Interviewer: The target is a DUF4279 domain-containing protein from Pseudomonadota, possibly a single domain of it: MGVLEHSQATLRIFGDDLIPEDVSNLLGAKPTKSKKKGDKEVGKTSGKVRIAKTGSWHLHAEKREPEDLNAQIEEILSQLTNDLTIWEGLCQSYKVDMFCGLFMGNWNDGLSLSPEIMLALGQRRIVLSLDIYSRPDD

The starting antibody Fv is: VH: QVQLQESGPGLVKPSETLSLTCAVSGHSSFKGSSLGWIRQPPGRGLEWIGSISASGRTYTNPSLKSRATISVDTSKNQFSLKLNSVTAADTAVYYCARSRLLSLSWAYWGQGTLVTVSS VL: DIQLTQSPSFLSASVGDRVTIICRASQGISISLAWYQQKPGKAPKLLIYAAALLQSGVPSRFSGSGSGTEFTLTISSLQPEDFATYYCQQYYKNPLTFGQGTKVEIK

How does it sit?

Designer: Against a patch of helices and loops. All structures and outcomes here are a model's predictions, not laboratory measurements. Numbering is sequential along each chain; H: marks heavy, L: marks light, and target residues have no prefix.

In CDR-H3, H:Arg100 forms a salt bridge with Glu116, H:Leu101 rests against Glu74 and Glu116, and H:Leu102 nestles among Leu77, Ser78 and Ala120, its backbone hydrogen-bonded to Arg124. H:Leu104 and H:Ser34 meet Asn82, while CDR-H2 reaches Gly28 and Gln79. L:Tyr49 and L:Ala50 cover Leu119, and CDR-L3 runs along Leu84 and Thr85, with L:Tyr92 bonding to Glu88.

Interviewer: The first step puts leucine in place of H:Arg57, in CDR-H2. What happens?

Designer: Predicted binding is essentially unchanged. Both side chains lie against Gly28, so the charge seems dispensable. The starting design remains our working design.

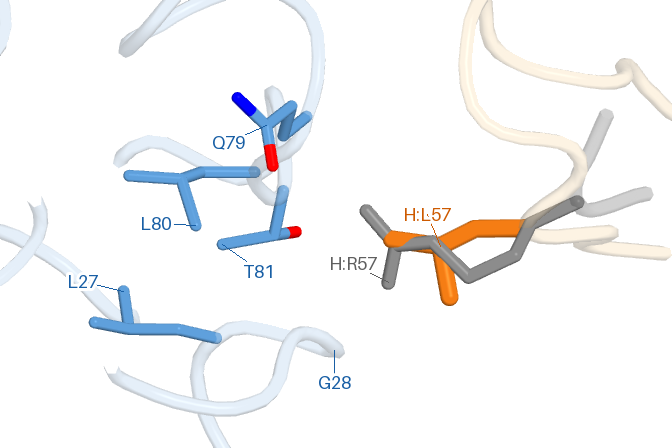
Leucine in place of H:Arg57 near Gly28 and Gln79, with the old side chain gray, the new one orange and target residues blue. The close-ups each come from a single predicted structure, whose polar contacts are dashed; the text goes by what most predictions agree on, which may be fewer bonds.

Interviewer: And asparagine in place of H:Ser53, in the same loop?

Designer: The modelled interface improves, and the mutation is kept. Serine grazes Asn82, whereas asparagine brushes Ser78, Gln79 and Leu80. Elsewhere, the backbone of L:Asn94 gains a hydrogen bond to Asp83. Such light local contact explains little, though the Fv may settle differently.

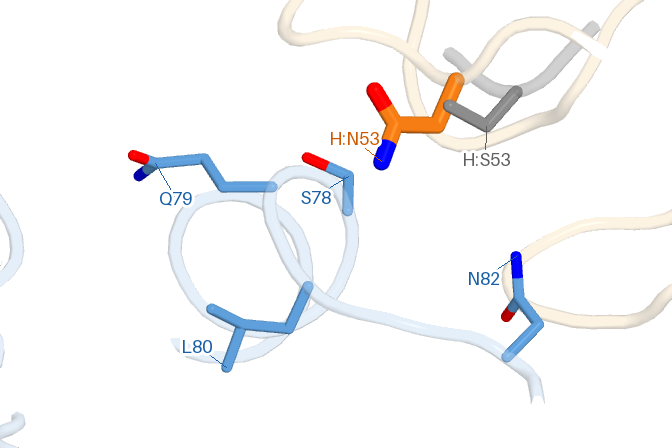
Asparagine in place of H:Ser53, with Ser78, Gln79, Leu80 and Asn82.

Interviewer: What about phenylalanine in place of H:Leu102, in CDR-H3?

Designer: Predicted affinity decreases sharply, so leucine stays. The ring retains Leu77, Ala120 and the backbone bond to Arg124, but trades Ser78 for Glu74, Glu116 and Ile117. It reaches further, yet probably fits this spot between helices less well.

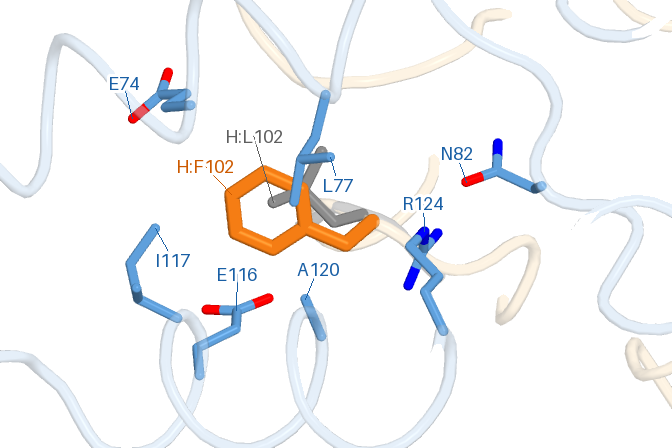
Phenylalanine in place of H:Leu102, with Glu74, Leu77, Ile117 and Ala120.

Interviewer: And asparagine in place of H:Arg57?

Designer: The predicted effect is neutral, and arginine remains. In the working design, arginine both leans on Gly28 and hydrogen-bonds to its backbone. Asparagine keeps just the bond, apparently at little cost.

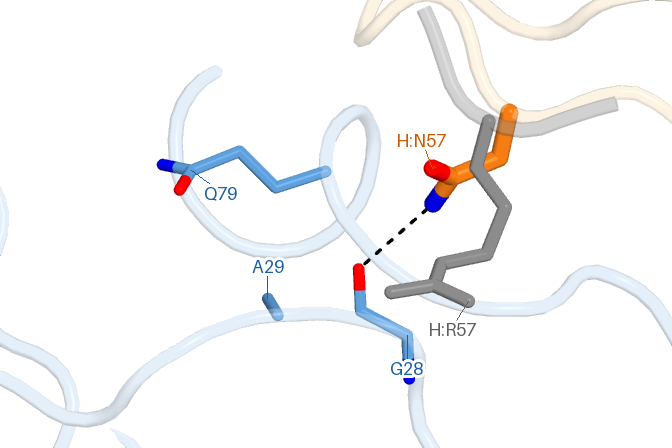
Asparagine in place of H:Arg57, with Gly28, Ala29 and Gln79.

Interviewer: Suppose leucine in place of H:Arg57 comes with isoleucine in place of L:Asn94, in CDR-L3?

Designer: Predicted binding is improved, and both are carried forward. Leucine gives up the hydrogen bond but spreads across Gly28, Leu80 and Thr81. Isoleucine keeps the backbone bond to Asp83 and adds side-chain contact there. H:Asn53 now bonds to the Ser78 backbone, and H:Tyr59 to Thr81, suggesting a snugger fit along this stretch. Leucine alone was neutral, but that was before H:Asn53 arrived, so the credit can't be divided.

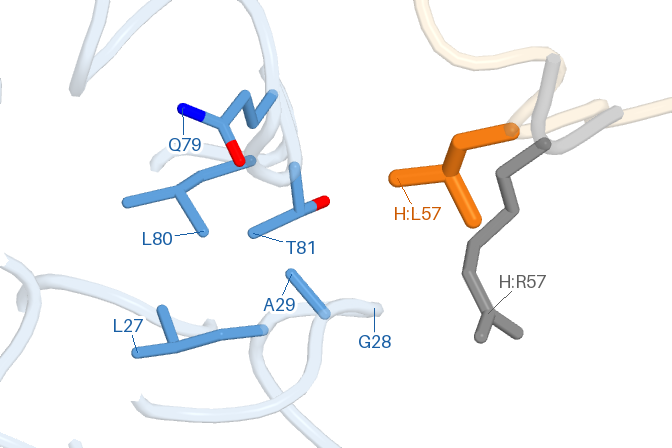
Leucine in place of H:Arg57, with Gly28, Leu80 and Thr81.

Interviewer: What does alanine in place of L:Ser32 do, in CDR-L1?

Designer: Predicted affinity increases, so alanine joins the working design. Serine hydrogen-bonds to Gln123, while alanine only skims Gln123 and Leu84. A methyl group may suit the neighborhood of Leu84 better, and a hydrogen bond can be worth little when both partners must shed water to form it.

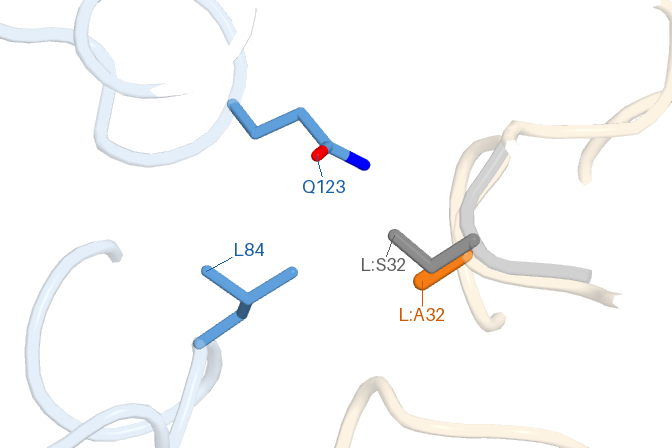
Alanine in place of L:Ser32, with Leu84 and Gln123.

Interviewer: And arginine in place of H:Leu104, in CDR-H3?

Designer: The modelled interface deteriorates severely, and the mutation is dropped. Leucine sits against Asn82; with arginine, the Fv can't be placed reliably, so there are no new contacts to trust. A long, charged side chain may be hard to accommodate there.

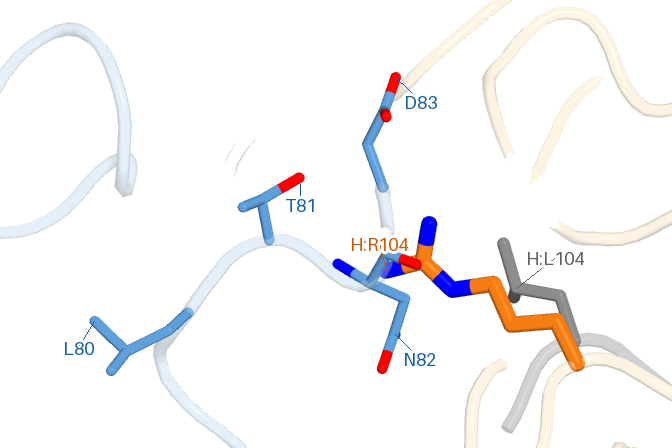
Arginine in place of H:Leu104, overlaid on the earlier design's pose, with Thr81, Asn82 and Asp83.

Interviewer: How about isoleucine in place of H:Leu102?

Designer: The predicted effect is negative, so leucine stays. Isoleucine preserves Leu77, Ala120 and the bond to Arg124, but exchanges Ser78 for Glu74, as phenylalanine does. It is leucine's size, branched closer to the backbone, so shape seems to matter beyond hydrophobicity.

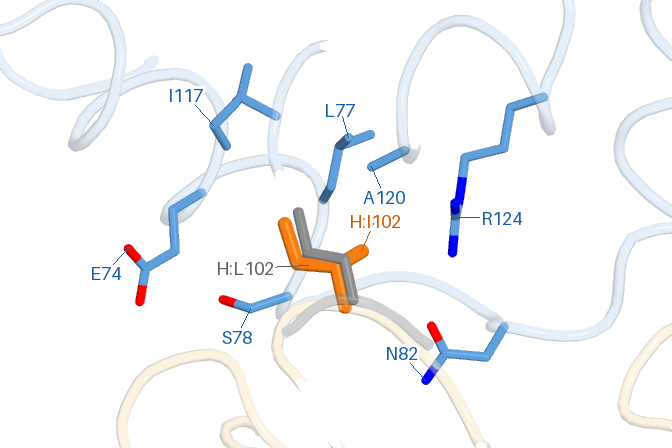
Isoleucine in place of H:Leu102, with Glu74, Leu77, Ser78 and Ala120.

Interviewer: What of leucine in place of H:Ser103, in CDR-H3, with threonine in place of L:Ile94?

Designer: Predicted binding is reduced, and neither is kept. Serine grazes Asn82, while leucine reaches Leu119. Threonine retains the backbone bond to Asp83 but swaps isoleucine's close fit for a further hydrogen bond. H:Leu57 also loses Thr81. Either mutation could be responsible.

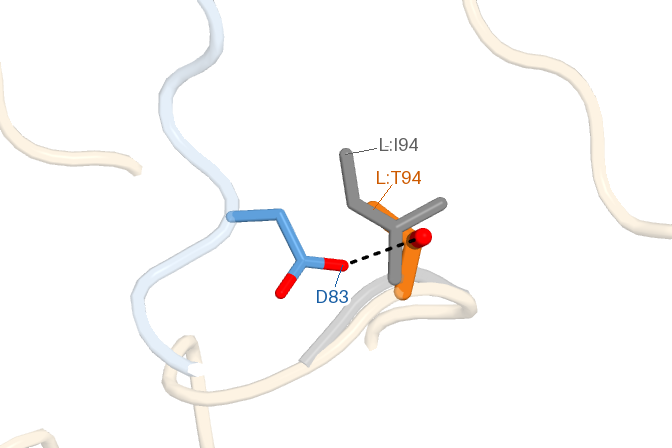
Threonine in place of L:Ile94, with Asp83.

Interviewer: And serine in place of H:Lys31, in CDR-H1, again with threonine in place of L:Ile94?

Designer: Predicted affinity decreases, leaving the working design as it is. Lysine brushes Glu74 and Ser78, serine only Glu74, and threonine again hydrogen-bonds to Asp83. Threonine is common to both steps, which hints that nonpolar contact serves better there, although losing a positive charge near Glu74 could also matter.

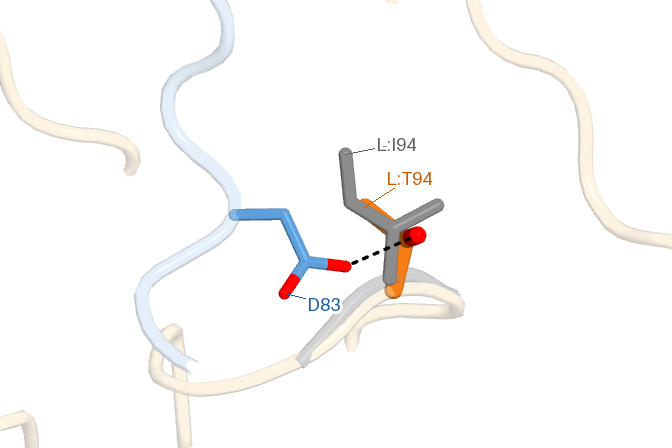
Threonine in place of L:Ile94, beside Asp83.

Interviewer: What happens with asparagine in place of H:Leu101, in CDR-H3, and phenylalanine in place of L:Ala50, in CDR-L2?

Designer: The predicted effect is strongly negative, so both are discarded. Leucine spans Glu74 and Glu116; asparagine touches and bonds to Glu74 alone. Phenylalanine keeps alanine's contact with Leu119 and adds Gln123, to which L:Ser30 now bonds. But H:Ser34 loses its bond to Asn82, H:Leu57 leaves Thr81 and L:Tyr49 leaves Leu119. Such scattered losses suggest that the pair shifts the whole Fv.

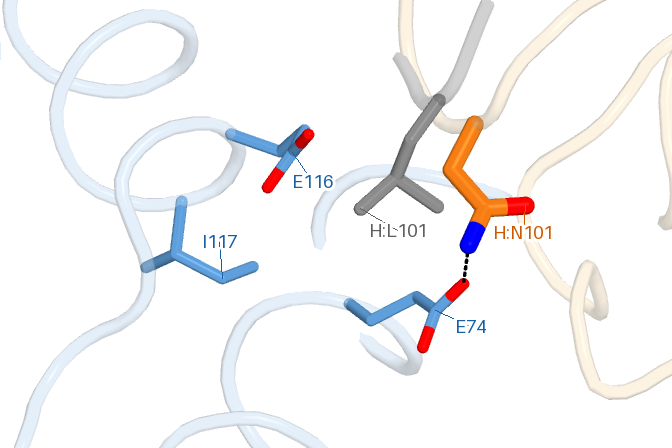
Asparagine in place of H:Leu101, with Glu74, Glu116 and Ile117.

Interviewer: And alanine in place of H:Ser55, in CDR-H2, with tyrosine in place of L:Lys93, in CDR-L3?

Designer: Predicted binding is greatly reduced, and neither is adopted. Each keeps its predecessor's partner, Gln79 for alanine and Thr85 for tyrosine, and H:Tyr59 gains a bond to the Asn82 backbone. However, L:Tyr92 loses its backbone-to-backbone bonds with Leu84 and Thr85, and L:Ile94 its bond to Asp83. Loosening CDR-L3 plausibly explains the drop, whichever mutation causes it.

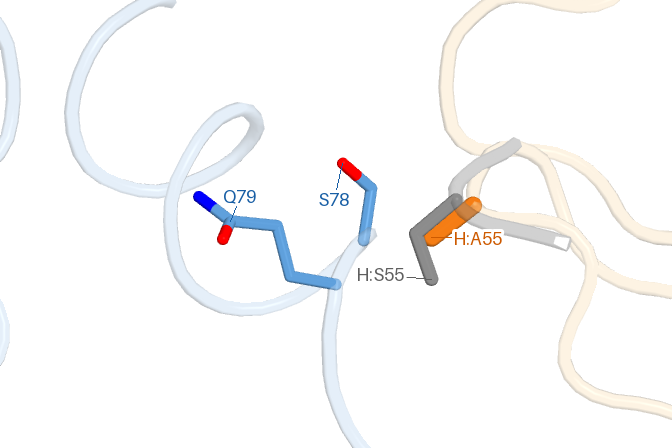
Alanine in place of H:Ser55, with Ser78 and Gln79.

Interviewer: What about methionine in place of H:Leu101?

Designer: Predicted affinity holds about level, so leucine remains. Methionine covers the same Glu74 and Glu116 and also reaches Ile117. Glutamates have nonpolar stems, and either side chain can presumably lie along them.

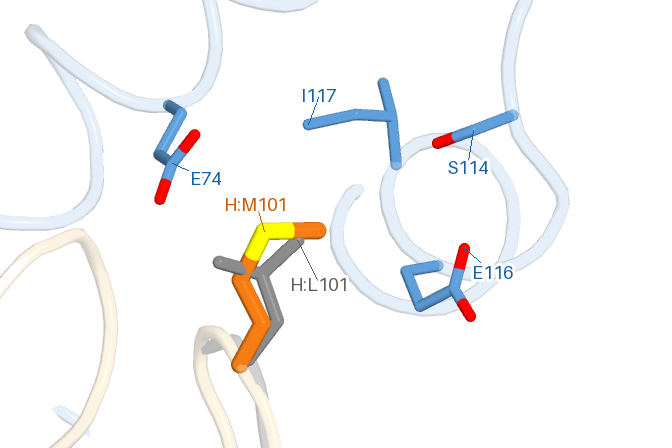
Methionine in place of H:Leu101, with Glu74, Glu116 and Ile117.

Interviewer: And histidine in place of H:Leu102, with asparagine in place of L:Tyr92, in CDR-L3?

Designer: The modelled interface deteriorates drastically, and both are set aside. No dependable binding position emerges. The pair removes the leucine beside Leu77 and Ala120, along with the tyrosine that lies over Leu84 and Thr85 and bonds to Glu88. Both look like anchors, but this step can't separate them.

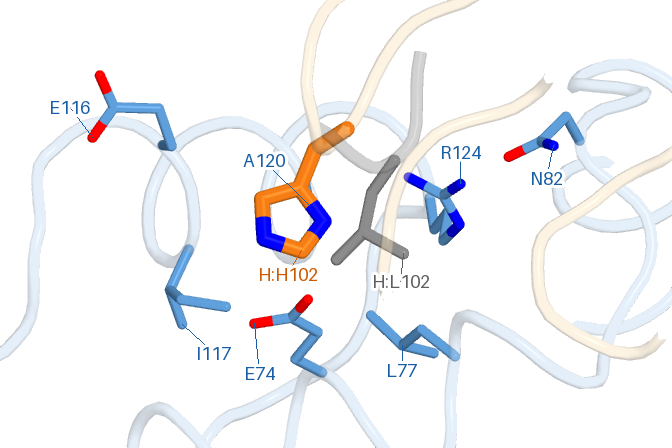
Histidine in place of H:Leu102, overlaid on the earlier design's pose, with Leu77, Ala120 and Arg124.

Interviewer: How does tyrosine in place of H:Ser34, in CDR-H1, fare with serine in place of L:Ala52, in CDR-L2?

Designer: Predicted binding is reduced, so the working design stands. Tyrosine presses against Asn82 without serine's hydrogen bond, and H:Leu57 loses Thr81. Neither residue at L:52 has a lasting target contact. That makes the bulky tyrosine the likelier cause, though it isn't tested alone.

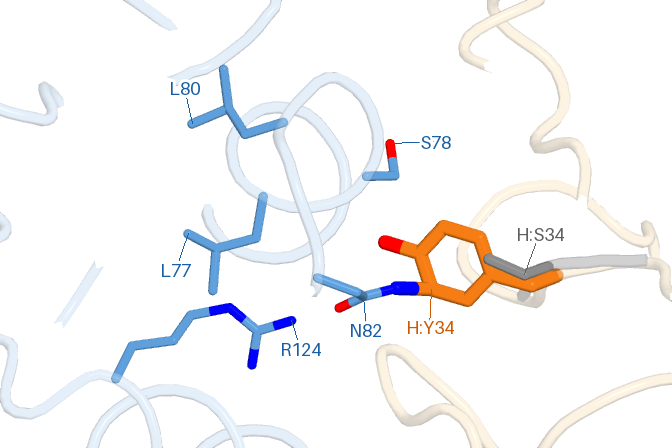
Tyrosine in place of H:Ser34, with Leu77, Leu80 and Asn82.

Interviewer: And alanine in place of H:Asn53, with asparagine in place of H:Leu101?

Designer: Predicted affinity decreases steeply, and neither is kept. Alanine loses the bond to the Ser78 backbone and merely grazes Asn82. Asparagine bonds to Glu74 but gives up leucine's cover of both glutamates. The backbone bonds from L:Tyr92 to Thr85 and from L:Ile94 to Asp83 also disappear. Both variants with H:Asn101 fare badly, which casts suspicion on it, though each carries another mutation.

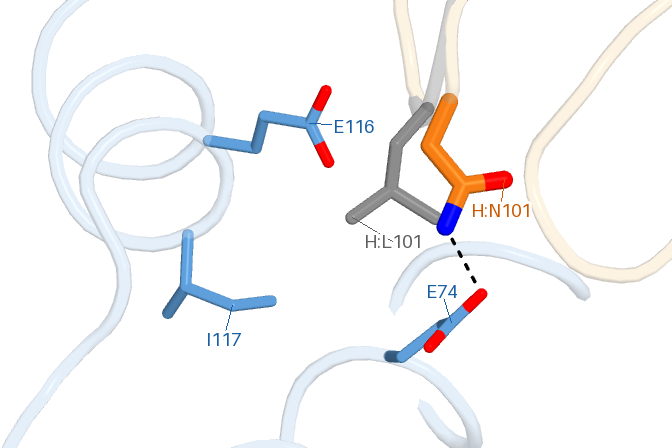
Asparagine in place of H:Leu101, beside Glu74, Glu116 and Ile117.

Interviewer: What about leucine in place of H:Gly32, in CDR-H1?

Designer: The predicted effect is negative, so glycine stays. Glycine skims Glu74 and Ser78; leucine settles against Glu74, while H:Leu101 loses Glu116. The added bulk may crowd CDR-H3, or the loop may need glycine's flexibility.

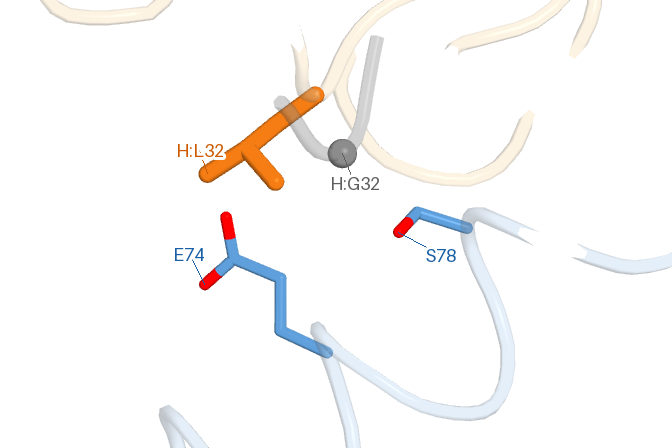
Leucine in place of H:Gly32, with Glu74 and Ser78.

Interviewer: Which design comes out best overall?

Designer: The one carrying H:Asn53, H:Leu57, L:Ala32 and L:Ile94. Its predicted binding is greatly improved over the start, and its interface is modelled with confidence: VH: QVQLQESGPGLVKPSETLSLTCAVSGHSSFKGSSLGWIRQPPGRGLEWIGSINASGLTYTNPSLKSRATISVDTSKNQFSLKLNSVTAADTAVYYCARSRLLSLSWAYWGQGTLVTVSS VL: DIQLTQSPSFLSASVGDRVTIICRASQGISIALAWYQQKPGKAPKLLIYAAALLQSGVPSRFSGSGSGTEFTLTISSLQPEDFATYYCQQYYKIPLTFGQGTKVEIK

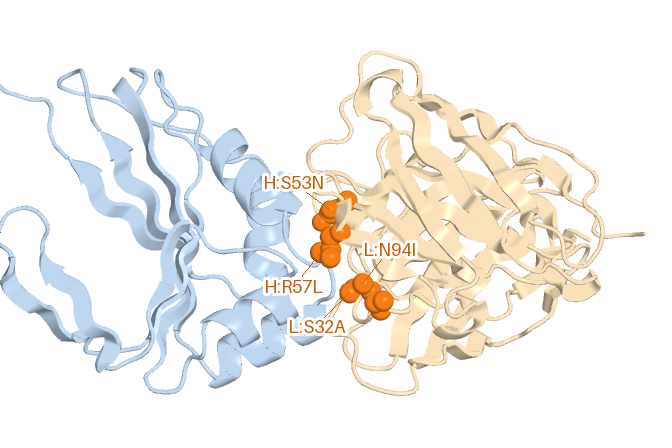
The final complex, with the target pale blue, the binder pale orange and side chains that differ from the start as orange spheres.

Interviewer: So what does this target want from a binder?

Designer: The predictions favor a nonpolar CDR-H3 core: leucine at H:102 against Leu77, Ser78 and Ala120, leucine or methionine at H:101 across Glu74 and Glu116, and leucine at H:104 against Asn82. Alongside it, H:Arg100 pairs with Glu116, and L:Tyr49 and L:Ala50 cover Leu119, though none of these is tested alone.

Along the target's stretch from Ser78 to Glu88, they favor hydrogen bonds from H:Ser34, H:Asn53 and H:Tyr59, and a CDR-L3 whose backbone stays bonded to Asp83, Leu84 and Thr85 through L:Ile94 and L:Tyr92. H:57 is tolerant, with leucine favored together with isoleucine at L:94. Small residues suit the edges: alanine at L:32 and glycine at H:32.

They argue against phenylalanine or isoleucine at H:102, arginine at H:104 and leucine at H:32, and more tentatively against asparagine at H:101, tyrosine at H:34 and threonine at L:94. Above all, they favor preserving the fit of the whole interface over adding a local contact or hydrogen bond.